# Side-chain replacements in a minibinder for an Acinetobacter NTF2 family protein

A phenylalanine projects from a helix of the target, among hydrophobic side chains of the neighbouring strands. It marks the binding site on this nuclear transport factor 2 family protein from Acinetobacter johnsonii. All structures and binding effects described here were computed, and none were measured.

Target sequence: MTLTDIATYFSTGQFSRIQQYFSETITWEIVGEQPLSGFDQVLKHCQSIEHYFTTVTHEFHIQAIHQTGHHVIVQGEAQFHDTQQTSRILLVMSILLTI

Starting 94-residue binder: RVRSVSSLPGERRDVFFRAQRLRLADGLELVIFFVPVAEPRDVTARLYVDEDDDEIGYFVVYDEDGDVLAEAELPASHLLLDDDDELEFRFRSR

A model of the two together, with the target as the first chain:
Amino acid sequence: MTLTDIATYFSTGQFSRIQQYFSETITWEIVGEQPLSGFDQVLKHCQSIEHYFTTVTHEFHIQAIHQTGHHVIVQGEAQFHDTQQTSRILLVMSILLTI
Amino acid sequence: RVRSVSSLPGERRDVFFRAQRLRLADGLELVIFFVPVAEPRDVTARLYVDEDDDEIGYFVVYDEDGDVLAEAELPASHLLLDDDDELEFRFRSR
Repeated sequence: MTLTDIATYFSTGQFSRIQQYFSETITWEIVGEQPLSGFDQVLKHCQSIEHYFTTVTHEFHIQAIHQTGHHVIVQGEAQFHDTQQTSRILLVMSILLTI
Repeated sequence: RVRSVSSLPGERRDVFFRAQRLRLADGLELVIFFVPVAEPRDVTARLYVDEDDDEIGYFVVYDEDGDVLAEAELPASHLLLDDDDELEFRFRSR
């Protein structure tokens, strides 16, 4: 599984495809929220996100990737369509592999 | 710590559109910014080490006018900047 695959799966809510990286020591910080820690809390949040994705039409497109040794910078664009509006969101993701 | 200067609603159920940091197994770490944009624009991503404290690093996204759109503070060791104190990438939003 490539780092690009991980970024794509995470961004599209396909968390089961990256679940091999979910461990008991997993942490998930989200600005403005209490941090999540441990497999159960993270999995519960993933299920909440998966539900949200069933309520909206969404598209994700990778526009650029830059890889420098131990990390990858992914730039993408997401479009979300709900019942009354379309939102355009720039995604910038840094993926670091320290092993 | 992670923070964003480009706001998504902080109290809405759409929390995954906020700045996020995940620490996963096998040394995998993700820092993710979602930045609402109304039109295509050039953005720059920059990774650099703090001038005064070499244990602190930054991941910053800014527009062509120099306004910060998003930023995260990271341990400098996570940036892995072997040759330079910074990396810089330019992107065009579509």

The binder's first strand ran along target Thr27 to Val31, and its second along target Arg88 to Leu96. Each variant was made from the best design so far and compared with it.

## 1. Phe33 to His

Phe33 to His was a probable wash for binding. Both residues, on the binder's second strand, made a backbone hydrogen bond with target Val92, which needs no particular side chain. Phe33 stayed.

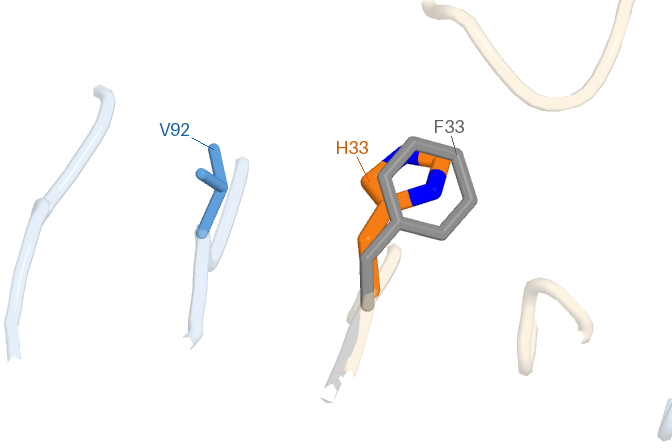
Phe33 to His beside target Val92, with the old side chain gray, the new one orange and target residues blue. The close-ups each come from a single predicted structure, whose polar contacts are dashed; the description keeps to bonds found in a majority of the models.

## 2. Leu30 to Tyr

With Leu30 to Tyr, the binder's predicted hold loosened. The second-strand leucine had rested against target Phe10, Met93 and Ile95, while the tyrosine variant could not be placed reliably. A rigid ring with a hydroxyl may fit this greasy patch poorly. Leu30 stayed.

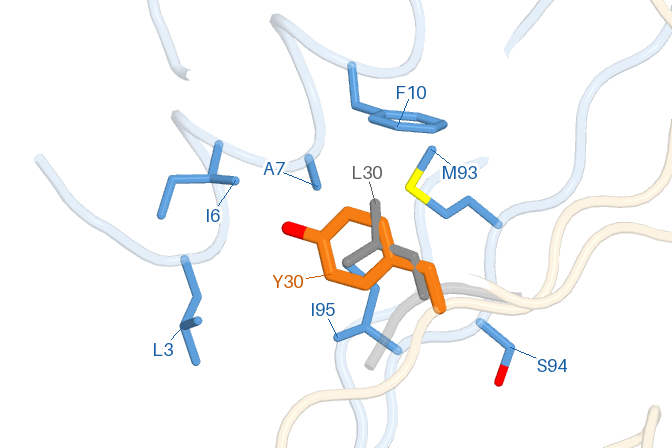
Leu30 to Tyr among target Phe10, Met93 and Ile95.

## 3. Leu30 to Met

Leu30 to Met outperformed the best design so far in predicted binding. Methionine touched the same target residues, Phe10, Met93 and Ile95, so its flexible, unbranched chain perhaps settled among them more comfortably. Met30 was carried forward.

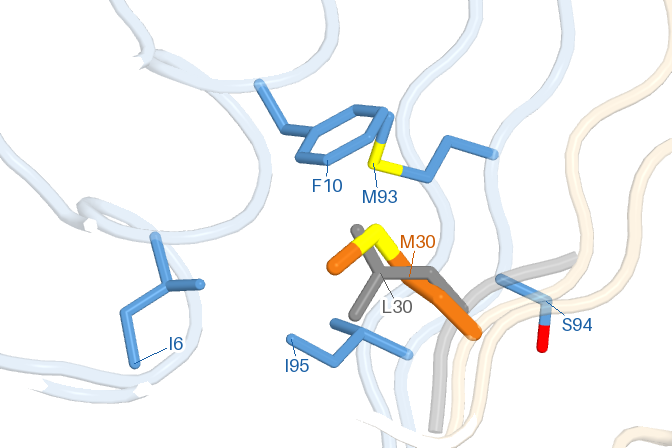
Leu30 to Met near target Phe10, Met93 and Ile95.

## 4. Glu29 to Ile, Ser77 to Met

The variant with Glu29 to Ile and Ser77 to Met was a weaker predicted binder. Second-strand position 29 kept its backbone bond with target Leu96, and loop position 77 still only grazed the target. Binder Leu28 lost target Ile95 and Leu97, though first-strand contacts grew. Neither replacement could be blamed alone, and both were dropped.

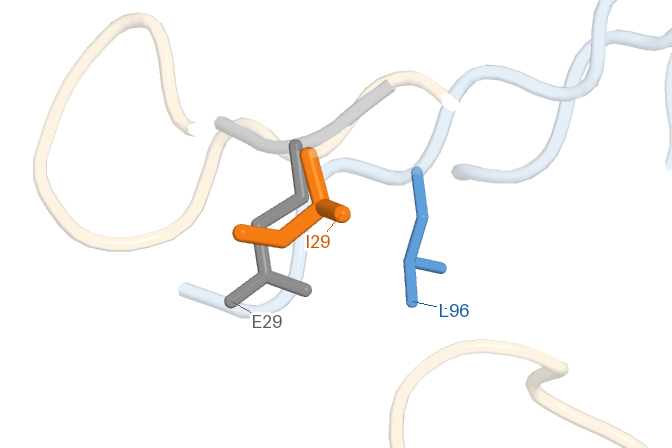
Glu29 to Ile beside target Leu96.

## 5. His78 to Phe

His78 to Phe probably made no difference to binding. The loop histidine had hydrogen-bonded to target His71 and Ser94 and touched Leu96, whereas phenylalanine made no lasting contact. Those interactions were apparently dispensable, but His78 stayed.

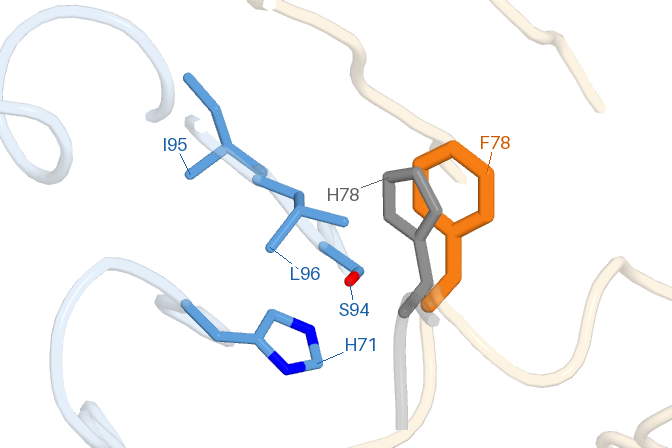
His78 to Phe near target His71, Ser94 and Leu96.

## 6. Val31 to Ala

With Val31 to Ala, the modelled hold was essentially unchanged. The second strand's backbone bond with target Ser94 survived, suggesting that the valine side chain added little. Val31 stayed.

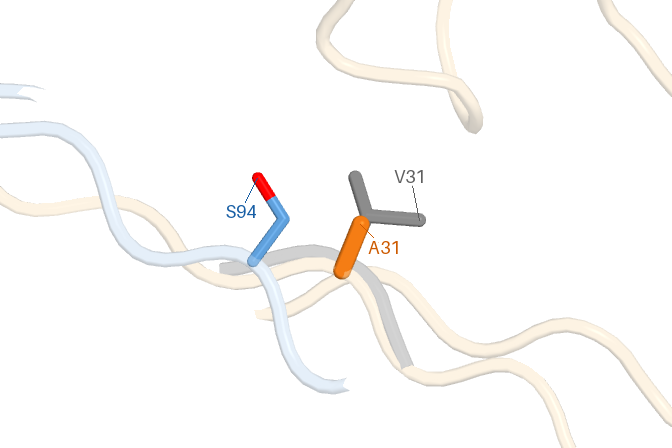
Val31 to Ala opposite target Ser94.

## 7. Phe17 to Leu, Arg23 to Glu

Phe17 to Leu with Arg23 to Glu underperformed the best design so far in the prediction. Both lay on the first strand. Position 17 had no stable target contact either way, and position 23 kept its backbone bond with target Thr27 despite the charge reversal. Binder Leu24 lost its bonds to target Ser23 and met Tyr21. The cause remained unclear, and the pair was dropped.

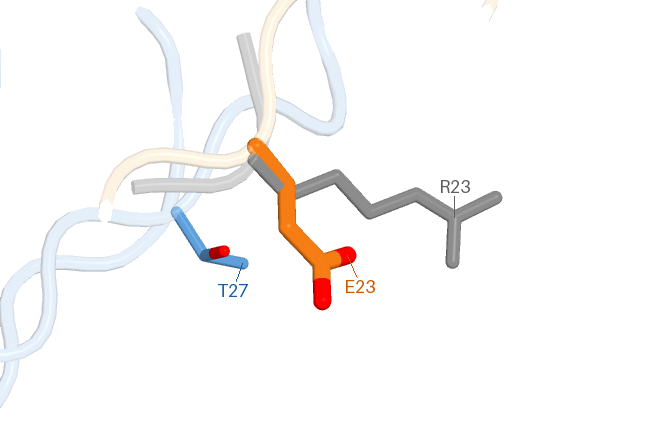
Arg23 to Glu beside target Thr27.

## 8. Glu29 to Val

The Glu29 to Val variant was expected to bind more weakly. The backbone bond with target Leu96 persisted, but binder His78 lost its hydrogen bonds, which variant 5 had suggested mattered little. Since isoleucine also featured in a setback, this position may dislike branched hydrophobic residues or benefit from a charge. Glu29 stayed.

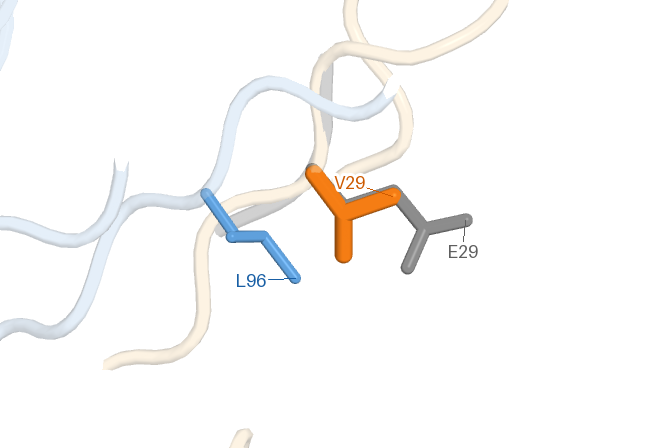
Glu29 to Val beside target Leu96.

## 9. Arg21 to Ile

Arg21 to Ile was a probable impairment. Arginine had joined the first strand to target Glu29 through a backbone bond, while isoleucine made no consistent contact, and binder His78 lost target Ser94. Disturbed strand pairing was a plausible cause. Arg21 stayed.

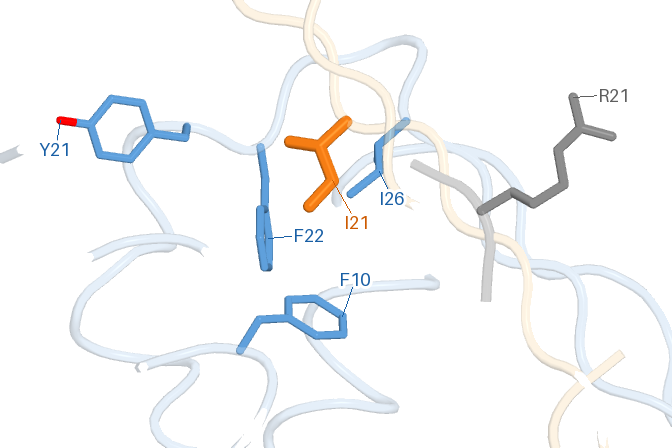
Arg21 to Ile, with the old binder laid onto the new pose and target Phe10, Tyr21, Phe22 and Ile26 drawn.

## 10. Phe33 to Gln, Phe59 to Ile

With Phe33 to Gln and Phe59 to Ile, the predicted hold loosened sharply, and no dependable pose emerged. Both positions had met target Val92, Phe33 through its backbone and fourth-strand Phe59 by packing. Removing two rings may have undermined that region or the binder's own fold. Both phenylalanines stayed.

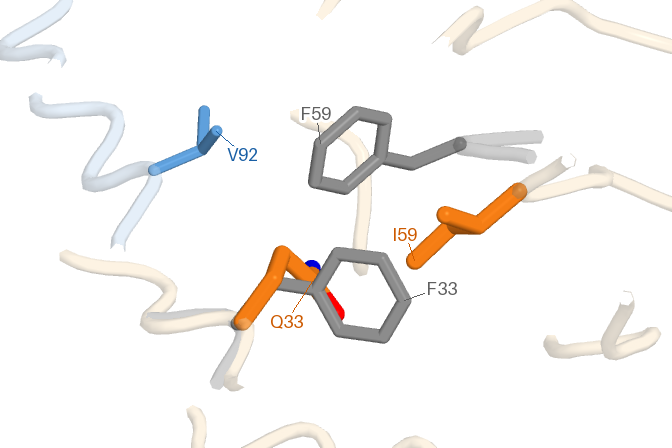
Phe33 to Gln and Phe59 to Ile around target Val92.

## 11. Arg21 to Asn, Ser77 to Gln

Arg21 to Asn with Ser77 to Gln performed like the best design so far in computed binding. Unlike isoleucine, asparagine preserved the backbone bond with target Glu29, so a positive charge seemed unnecessary there. Gln77 leaned on target Leu96, which serine had only brushed. Neither was adopted.

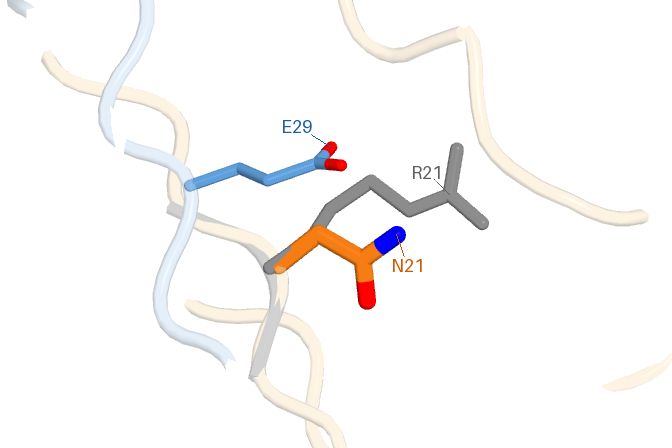
Arg21 to Asn opposite target Glu29.

## 12. Arg13 to Ile, Arg23 to Met, Ile32 to Glu

The variant combining Arg13 to Ile, Arg23 to Met and Ile32 to Glu was a far weaker predicted binder, with no trustworthy pose. Loop Arg13 had made no regular contact, and Arg23 had bonded through its backbone. Second-strand Ile32 had nestled against target Phe10 and Met93, so burying a charge there was the likeliest problem, although it was not tested alone. All three were dropped.

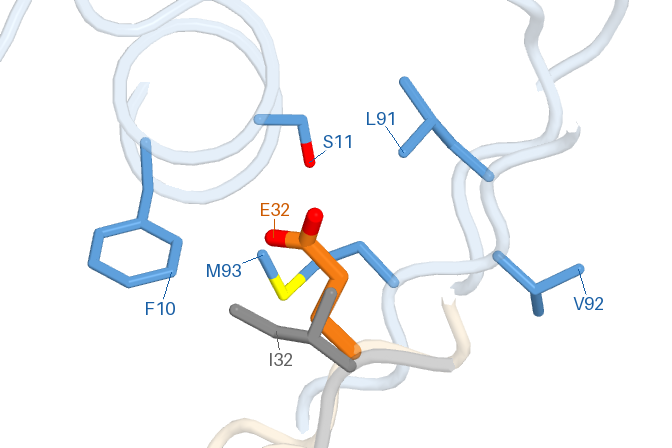
Ile32 to Glu near target Phe10 and Met93.

## 13. Leu22 to Ile, Phe34 to Leu, Pro36 to Arg

Leu22 to Ile, Phe34 to Leu and Pro36 to Arg together were a probable improvement. First-strand Ile22 kept target Phe10 and Trp28, and second-strand Leu34 kept Ile89 and Leu91. Arg36 lay against target Ile89, which proline had scarcely reached, while binder Arg41 and Arg92 gained hydrogen bonds to target Arg88.

Isoleucine favors strands and proline disrupts them, so more regular strands may have helped. Credit could not be divided, and all three were carried forward.

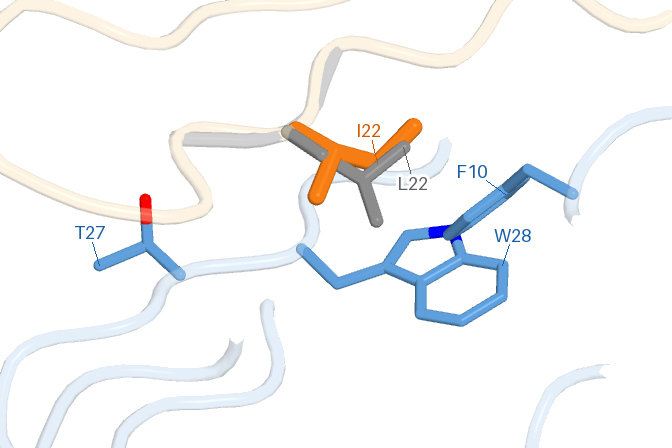
Leu22 to Ile near target Phe10 and Trp28.

## 14. Arg21 to Met, Val31 to Ile, Phe59 to Gln

With Arg21 to Met, Val31 to Ile and Phe59 to Gln, the modelled hold weakened. Positions 21 and 31 retained their backbone bonds with target Glu29 and Ser94, but Gln59 gave up the packing against target Val92. Either that loss or another nonpolar residue at 21 could have contributed. None was kept.

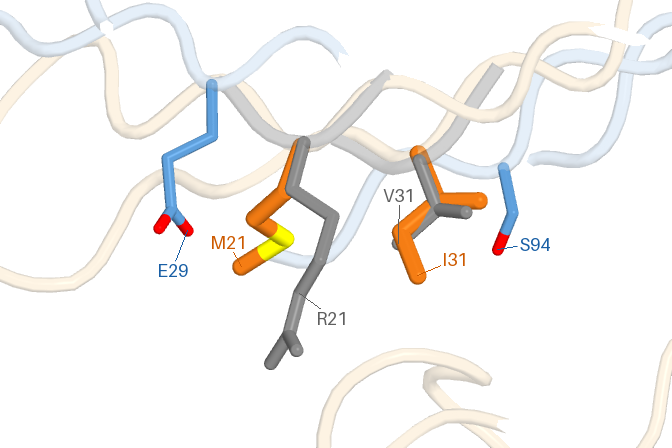
Arg21 to Met and Val31 to Ile opposite target Glu29 and Ser94.

## 15. Leu24 to Ala, Phe91 to Ala

Leu24 to Ala with Phe91 to Ala fell behind the best design so far in predicted binding. First-strand Ala24 still bonded to target Ser23 but lost Phe22. On the sixth strand, Phe91 had covered target Gln75, Leu90 and Val92, while alanine reached only Leu90. Less buried surface probably explained the decline, and both were dropped.

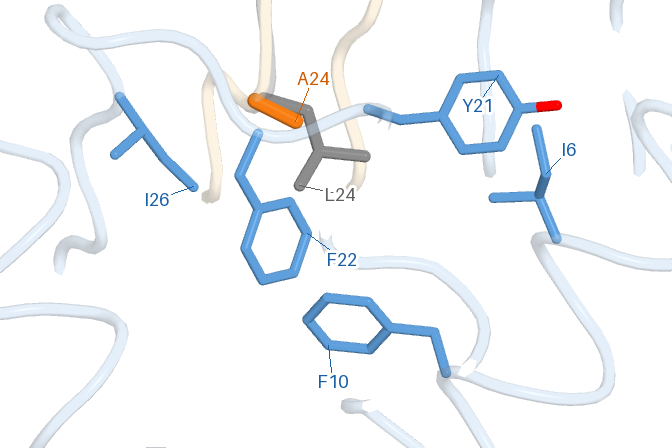
Leu24 to Ala near target Tyr21, Phe22 and Ile26.

## 16. Arg18 to Gln, Arg21 to Lys, Leu34 to Ala

The variant with Arg18 to Gln, Arg21 to Lys and Leu34 to Ala was an about equally effective predicted binder. First-strand Gln18 still touched target Ile30 but lacked the salt bridge to Glu33, Lys21 preserved the strand pairing, and Ala34 only skimmed target Ile89 and Leu91. New contacts, including binder Leu24 with target Phe10, may have compensated. None was adopted.

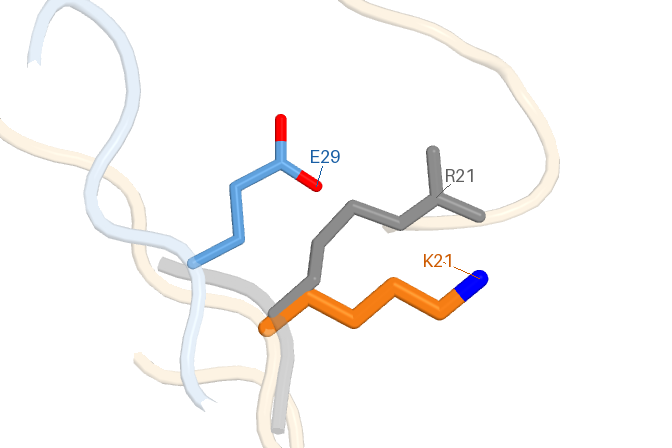
Arg21 to Lys opposite target Glu29.

## 17. Gln20 to Glu, Met30 to Tyr, Leu79 to Arg

Gln20 to Glu, Met30 to Tyr and Leu79 to Arg were probably a severe impairment. First-strand Glu20 kept its hydrogen bond to target Trp28 but stopped packing against it, and loop Arg79 lost leucine's faint contact with target His71. Tyr30 hydrogen-bonded to target Ala7 and Ser11 but lost Met93. Given variant 2, tyrosine was the leading suspect despite its added bonds. All three were dropped.

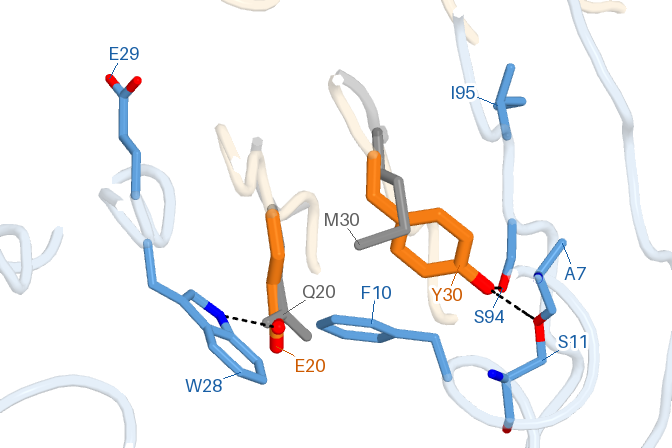
Met30 to Tyr and Gln20 to Glu near target Ala7, Phe10, Ser11 and Trp28.

## 18. Arg23 to Glu, Val37 to Leu

With Arg23 to Glu and Val37 to Leu, the predicted hold tightened greatly. Glu23 kept the backbone bond with target Thr27 but lost arginine's bond to Thr25. Second-strand Val37 had bonded to target Arg88 and packed against Leu90, whereas leucine only grazed them. These contacts did not explain the gain, and Glu23 had also appeared in a setback in variant 7, with a different partner and background. Both were carried forward.

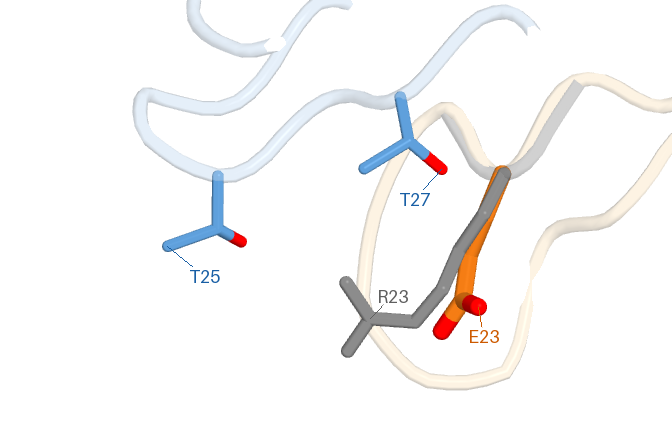
Arg23 to Glu near target Thr25 and Thr27.

## What the predictions favor

Variant 18 was the overall best, with a confidently modelled interface and far better predicted binding than the start. It carried Ile22, Glu23, Met30, Leu34, Arg36 and Leu37.

Final sequence: RVRSVSSLPGERRDVFFRAQRIELADGLEMVIFLVRLAEPRDVTARLYVDEDDDEIGYFVVYDEDGDVLAEAELPASHLLLDDDDELEFRFRSR

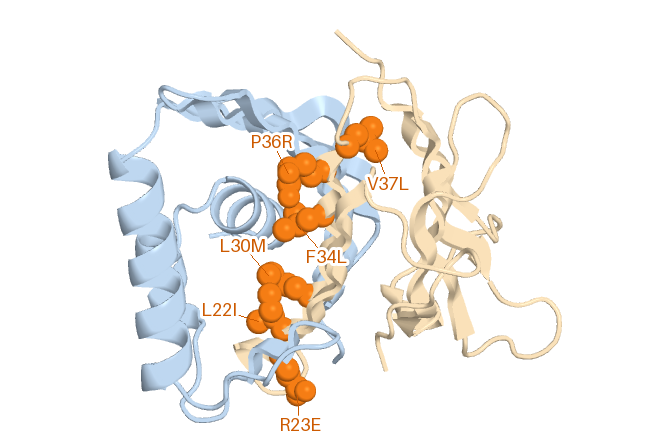
The final complex, with the target pale blue, the binder pale orange and side chains that differ from the start as orange spheres.

The predictions favored two binder strands paired with the target's backbone, with nonpolar side chains at binder positions 22, 30 and 32 around target Phe10. Methionine at 30 was the only gain isolated to one replacement. Leu24 against target Phe22, and Phe59 and Phe91 against target Val92, looked worth keeping, though they were only changed in combinations. Positions 21 and 29 appeared to prefer polar or charged residues, while 31, 33, 34 and 78 tolerated some change.

The predictions argued against tyrosine at 30, isoleucine at 21 and valine at 29 and, less directly, against a charge at 32 or trimming the large side chains that covered the target's hydrophobic surface.